Target, a single-stranded DNA-binding protein from Gammaproteobacteria: MHIIKGTVLGVVDKGEPDKRWAIVALQTSAKDRDGFDVTTTVKARVFGDSIKNGLHNPYRQQVGVEVFMPVTCEVNDRYHNIDYLLAGTPLRLQEVRPQPAPNPAATAQQKAAGAN

Starting design, a 93-residue helical minibinder: SLRELKKELRNLIGYIEDILIDTQRIINSPKKSKSTKRDAEKKMVVGIKLLNIGKSYLANADNVSERDLRRMIRELHDQVVELKDEVMGLRHQ

A model of the two together, with the target as the first chain:
Amino acid sequence: MHIIKGTVLGVVDKGEPDKRWAIVALQTSAKDRDGFDVTTTVKARVFGDSIKNGLHNPYRQQVGVEVFMPVTCEVNDRYHNIDYLLAGTPLRLQEVRPQPAPNPAATAQQKAAGAN
Amino acid sequence: SLRELKKELRNLIGYIEDILIDTQRIINSPKKSKSTKRDAEKKMVVGIKLLNIGKSYLANADNVSERDLRRMIRELHDQVVELKDEVMGLRHQ
Repeated sequence: MHIIKGTVLGVVDKGEPDKRWAIVALQTSAKDRDGFDVTTTVKARVFGDSIKNGLHNPYRQQVGVEVFMPVTCEVNDRYHNIDYLLAGTPLRLQEVRPQPAPNPAATAQQKAAGAN
Repeated sequence: SLRELKKELRNLIGYIEDILIDTQRIINSPKKSKSTKRDAEKKMVVGIKLLNIGKSYLANADNVSERDLRRMIRELHDQVVELKDEVMGLRHQ
């Protein structure tokens, strides 16, 4: 399980009434290889027990709020993409003993080599 | 460039093939309901159609403008992403 830090953009409901699923979107920030800030959107899919238990619903009330989003990841080596699956409700720093999770669309906050 | 678009298309074809493998695993799973397996069989048919479309685009890439090929790849990619999400949903049933 990984943790993604970002500002909630929203929740999109998908599928038919008997096969519902959803997407939770965060706006994340990272640095490119030259150190410039890059804003990216991370989309976590909500399936199975996560949709059944409504883990996505608290994010609807957090639009514009920076949260920590628990996810699991699936990687496709051939197409070089990562699919995020929602694994929990939004968390705050005092609820999580943080070790920053890697964000594949963005580099985890890491001090520059000269910053010690 | 046309070379880079062909490479992207080959990678997309491979992605479709990986989705079909995942779909077959659902069909073969002893843990999945008959309804889930039936839906996976329907997705297999869709995936095979997308695979054939992708291969056709690659075979005719030299006969299409770079702009049109880029549009065709984007449209195919969107359908592939939708298929992937549907197959992931079945896997989690």

The site on the target comprised strand residues Arg20, Trp21, Arg45, Glu74, Asn76, Asn81, Asp83 and Leu85, and loop residues Lys19, Phe47, Gly48, Arg78 and Tyr79. All structures and binding effects here are model predictions, and experiments might show otherwise. Each variant was made from the best design so far, called the parent.

The first mutation was Asp85→Phe, in binder helix 3. The starting design could not be placed reliably on the target, so the aspartate had no assignable partners. Benchmarked against the parent, the variant ranked lower for predicted binding. Its placement was also uncertain, leaving no contacts to explain the drop.

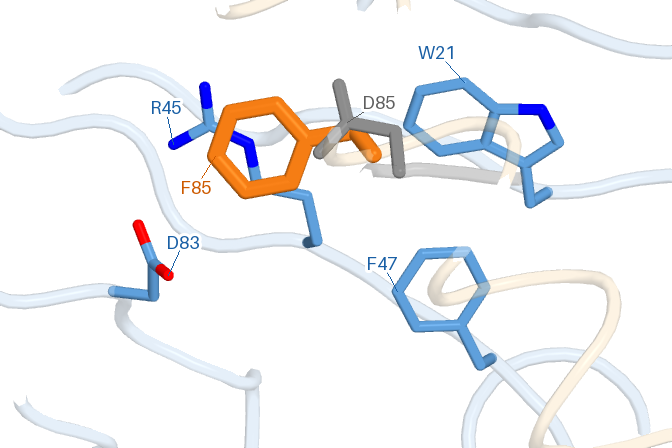
Binder Asp85→Phe, with the old side chain in gray, the new one in orange, and target Trp21, Arg45, Phe47 and Asp83 in blue. Here and below, any dashes link polar atoms that lie close in one sampled model; the discussion ignores those that don't recur across predictions.

Asp85→Glu lengthened the same side chain while keeping its charge. In predicted binding, this left the binder on par with the parent. No dependable pose emerged, though the retained carboxylate may have made the swap tolerable.

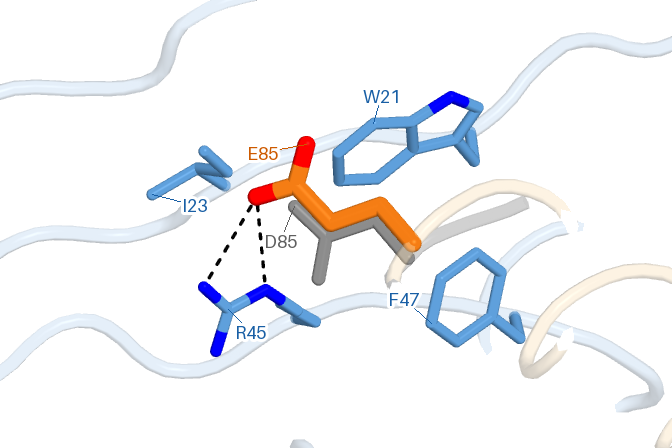
Binder Asp85→Glu with target Trp21, Ile23, Arg45 and Phe47.

Met88→Ile put a branched side chain in place of a flexible helix 3 methionine, whose partners were likewise unknown. The prediction was a worse binder. With the complex still unresolved, the cause could not be traced.

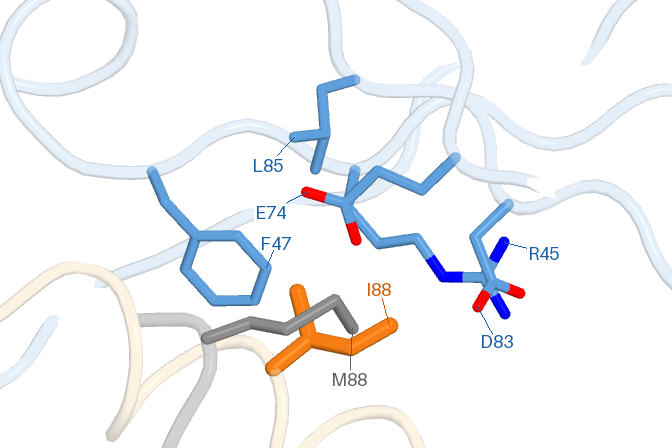
Binder Met88→Ile with target Arg45, Phe47, Glu74, Asp83 and Leu85.

Asp85→Ser exchanged the aspartate for a small, neutral residue. The binder with this mutation was predicted to underperform the parent. It had no reliable pose either, but the results at this position together suggested a preference for negative charge.

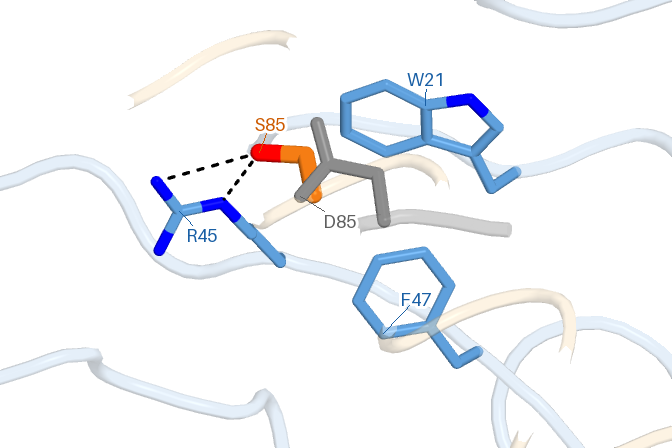
Binder Asp85→Ser with target Trp21, Arg45 and Phe47.

Gly89→His added a side chain late in helix 3, where the glycine had no established contacts. The binder bearing it outperformed the parent in the model and became the new parent. The complex now had a defined pose, with His89 resting against target Lys19, Trp21 and Phe47 and hydrogen bonding to the backbone of target Arg20. Covering the aromatic patch may have helped, as may removing a flexible glycine from a helix.

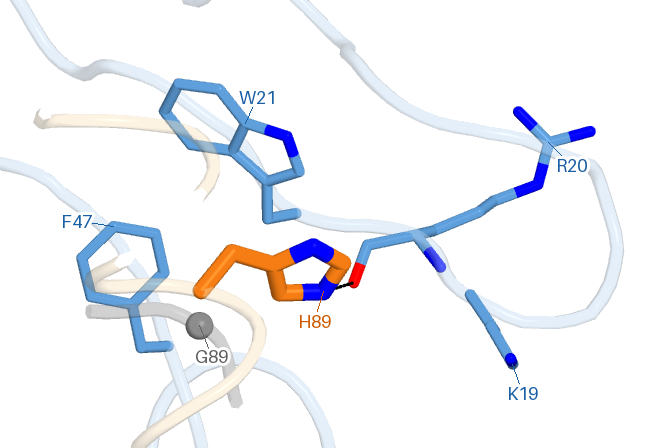
Binder Gly89→His with target Lys19, Arg20, Trp21 and Phe47.

Asn11→Gly removed a helix 1 side chain that lay against target Tyr79. Swapped into the parent, it did not appreciably alter computed binding. The glycine only grazed the tyrosine, which suggested that the asparagine's contact was worth little.

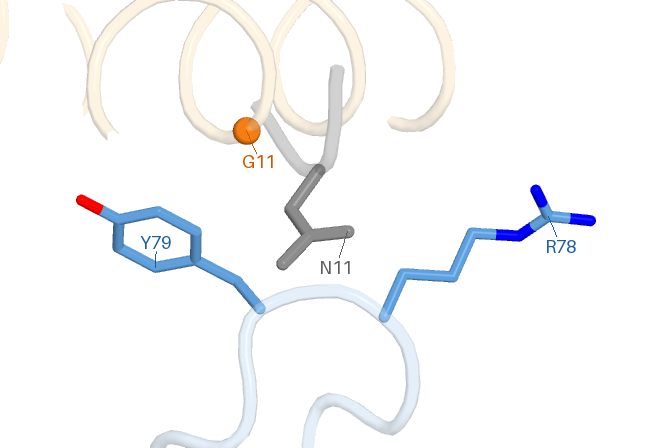
Binder Asn11→Gly with target Arg78 and Tyr79.

Asp18→Pro replaced a helix 1 residue that formed a salt bridge with target Arg78. The variant ranked about level with the parent for predicted binding. Proline sat against target Arg78 and Tyr79, and binder Asp22 took over the bridge, perhaps compensating. Binder Asn11 and Leu12 left the tyrosine, and binder Gly14 lost its backbone hydrogen bond to the arginine. Binder Arg25 and Lys84 also approached the like charges of target Arg78 and Arg45, respectively.

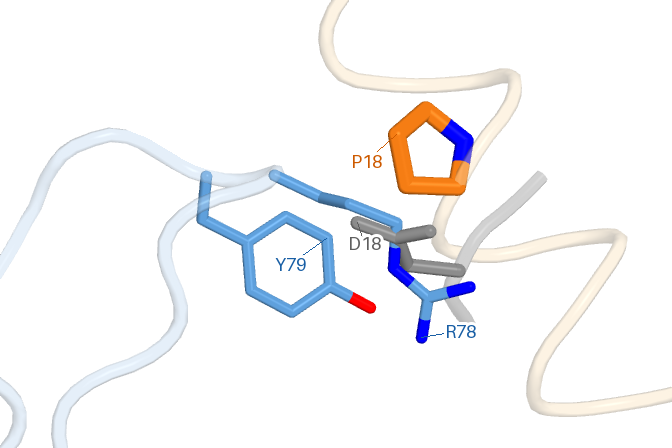
Binder Asp18→Pro with target Arg78 and Tyr79.

Asn11→Asp turned the amide touching target Tyr79 into an acid. For binding the target, the model judged this comparable to the parent. The aspartate kept the tyrosine contact, and binder Tyr15 gained a hydrogen bond to target Asn81 without evident benefit.

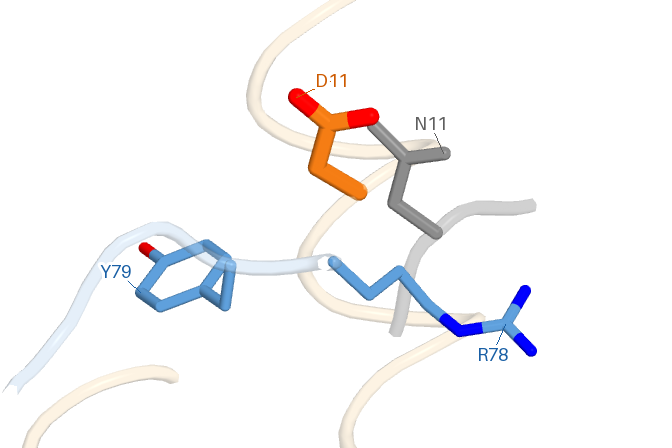
Binder Asn11→Asp with target Arg78 and Tyr79.

Leu12→Phe enlarged another helix 1 residue in contact with target Tyr79. The computed result was essentially no change in binding. Phenylalanine met the tyrosine while binder Asn11 and His77 lost touch with it, so the larger ring may simply have traded one contact for others.

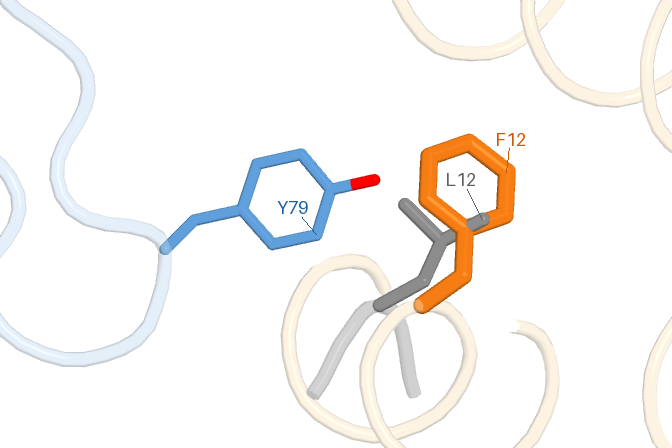
Binder Leu12→Phe with target Tyr79.

Asn11→Glu placed a longer acid where asparagine met target Tyr79. The binder with this mutation roughly matched the parent in predicted binding. Glutamate stayed on the tyrosine, and binder Glu17 gained a salt bridge to target Arg78. Position 11 appeared permissive, and the parent still carried only Gly89→His.

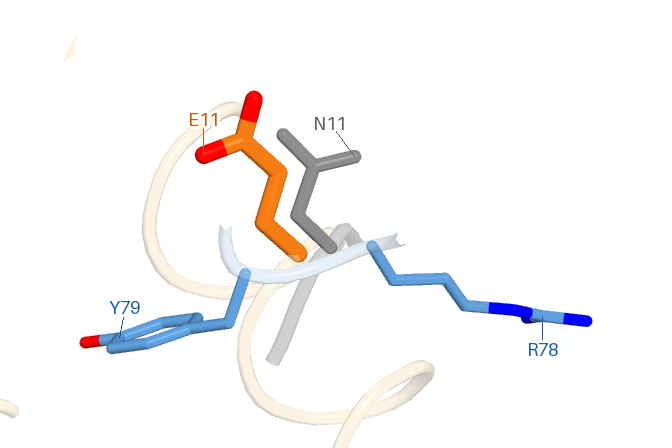
Binder Asn11→Glu with target Arg78 and Tyr79.

Asp85→Phe was tried again in this parent, where the aspartate lay against target Trp21 and Arg45 and formed a salt bridge with the latter. The binder bearing it underperformed the parent in the model. Phenylalanine touched target Trp21, Arg45, Phe47 and Asp83, but this wider reach apparently could not replace the charge pair. Binder Asn11 and Leu12 also came off target Tyr79, and binder Met88 off target Asp83.

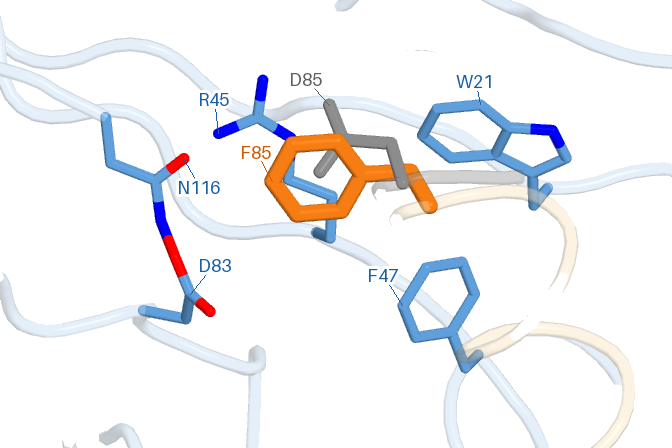
Binder Asp85→Phe with target Trp21, Arg45, Phe47 and Asp83.

Val81→Gln changed a helix 3 residue that only brushed target Arg45. Introduced into the parent, it boosted predicted binding and was carried forward. Glutamine hydrogen bonded to target Asp83, plausibly because its longer side chain offered a donor that valine lacked. Binder Glu8 also gained packing and a hydrogen bond with target Tyr79, and binder Tyr15 a hydrogen bond to target Asn81, so the benefit may have been distributed.

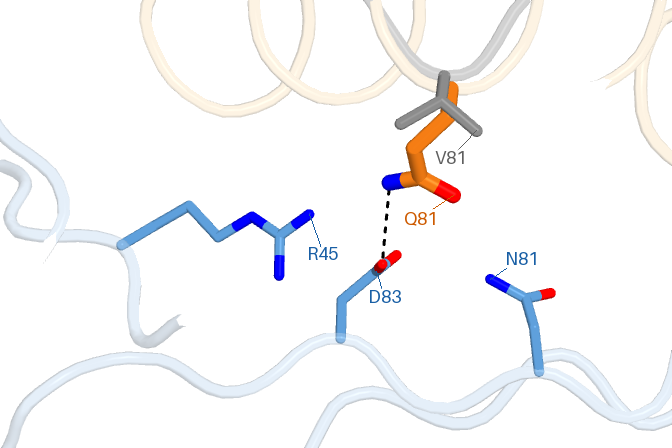
Binder Val81→Gln with target Arg45, Asn81 and Asp83.

His89→Ala trimmed the histidine, which in this parent contacted target Lys19, Trp21 and Phe47 and hydrogen bonded to the backbone of that lysine. Set against the parent, the variant ranked about equally for computed binding, and histidine stayed. Alanine still touched both aromatic residues. The earlier gain over glycine therefore probably reflected modest packing or a steadier helix more than anything particular to histidine.

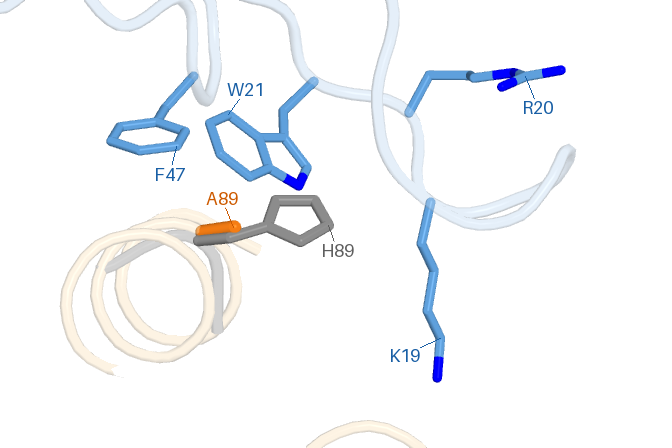
Binder His89→Ala with target Lys19, Arg20, Trp21 and Phe47.

Asp85→Glu was repeated, with the aspartate now touching target Trp21, pairing with target Arg45 and lying near the like charge of target Asp83. In predicted binding, the mutation made the binder inferior to the parent. Glutamate kept the tryptophan contact and the arginine bridge, and binder Met88 reached target Leu85, but binder Lys84 lost its salt bridge to target Asp83. The extra length, tolerated in the poorly defined starting complex, may here have upset a neighboring charge pair.

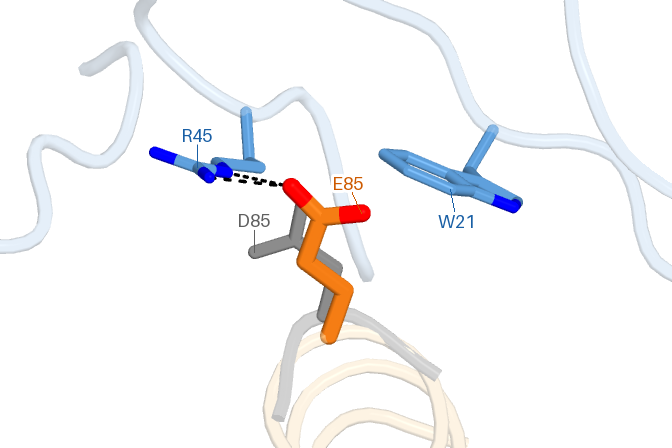
Binder Asp85→Glu with target Trp21 and Arg45.

Lys84→Ala removed the helix 3 lysine that paired with target Asp83. The prediction was a far worse binder. Alanine made no lasting contact with the target, and the loss of a positive charge beside acidic target Asp83 and Glu74 was the likely cause.

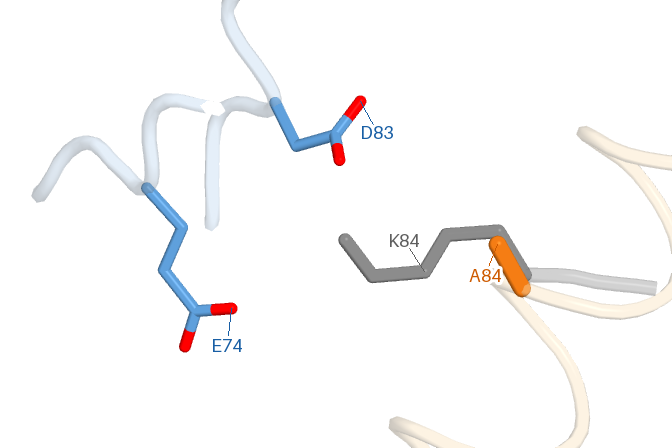
Binder Lys84→Ala with target Glu74 and Asp83.

Asp39→Glu extended a helix 2 acid that formed a salt bridge with target Lys19. The binder with this mutation was predicted to roughly match the parent, which was retained. Glutamate made only marginal contact with the lysine, and binder His89 lost its hydrogen bond to that residue's backbone. Neither close interaction seemed essential.

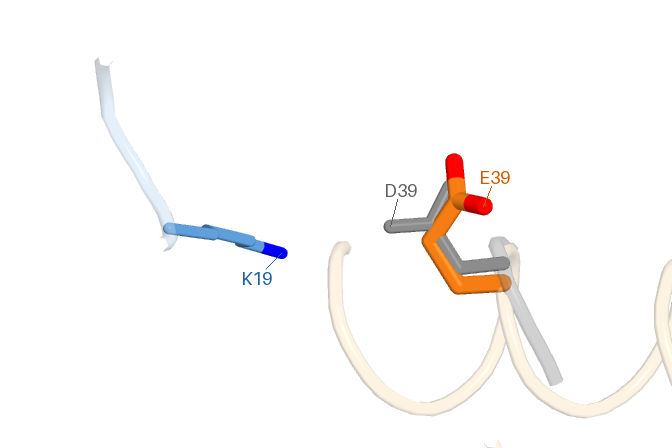
Binder Asp39→Glu with target Lys19.

Asp39→Gln replaced the same partner of target Lys19 with a neutral amide. The binder bearing it fell short of the parent in modelled binding. Glutamine lay against the lysine, and binder Gln93 gained a hydrogen bond to it. Since the similarly sized glutamate had been tolerated, negative charge in the vicinity probably mattered more than direct contact.

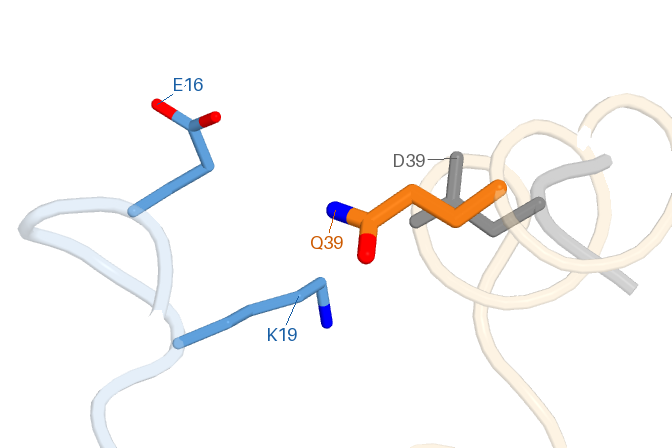
Binder Asp39→Gln with target Glu16 and Lys19.

Glu8→Leu replaced a helix 1 acid that both touched target Tyr79 and hydrogen bonded to it. Swapped into the parent, it greatly boosted predicted binding and was kept. Leucine lay against the tyrosine, which now hydrogen bonded to binder His77. A nonpolar side chain likely suited the ring better and avoided the cost of partly burying a charge. The gain came although binder Asp22 approached the like charge of target Glu74 and binder His89 lost its hydrogen bond to the target Lys19 backbone.

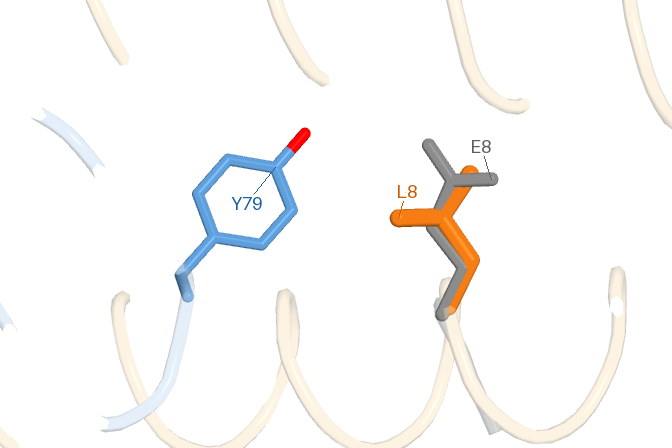
Binder Glu8→Leu with target Tyr79.

The best design overall was Glu8→Leu/Val81→Gln/Gly89→His, which ranked far above the start for predicted binding and had a confidently modelled interface.

Final sequence: SLRELKKLLRNLIGYIEDILIDTQRIINSPKKSKSTKRDAEKKMVVGIKLLNIGKSYLANADNVSERDLRRMIRELHDQVQELKDEVMHLRHQ

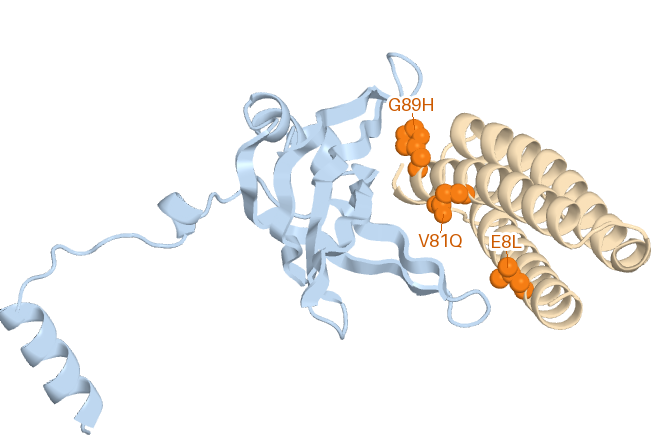
The final complex, with the target in pale blue, the binder in pale orange, and binder Leu8, Gln81 and His89 as orange spheres.

The predictions favored a binder that matched the charges on the target's strands and covered the aromatic residues on either side. On helix 3, that meant a positive Lys84, which bridged target Glu74 and Asp83 in the final complex, a short acid at 85 for target Arg45, and a hydrogen bond donor such as Gln81 for target Asp83. Histidine or alanine at 89 served against target Trp21 and Phe47. Binder Met88 also met target Phe47, although its advantage over isoleucine was tested only in the starting design. Binder Arg91 paired with target Glu74 but was never varied.

On helix 1, the predictions strongly preferred nonpolar leucine to glutamate at position 8, against target Tyr79, while positions 11, 12 and 18 tolerated the substitutions tried. On helix 2, they favored either acid at 39, near target Lys19. The changes to avoid were removing the charge at binder position 39, 85 or especially 84, lengthening Asp85 once the neighboring salt bridge had formed, and leaving glycine at 89.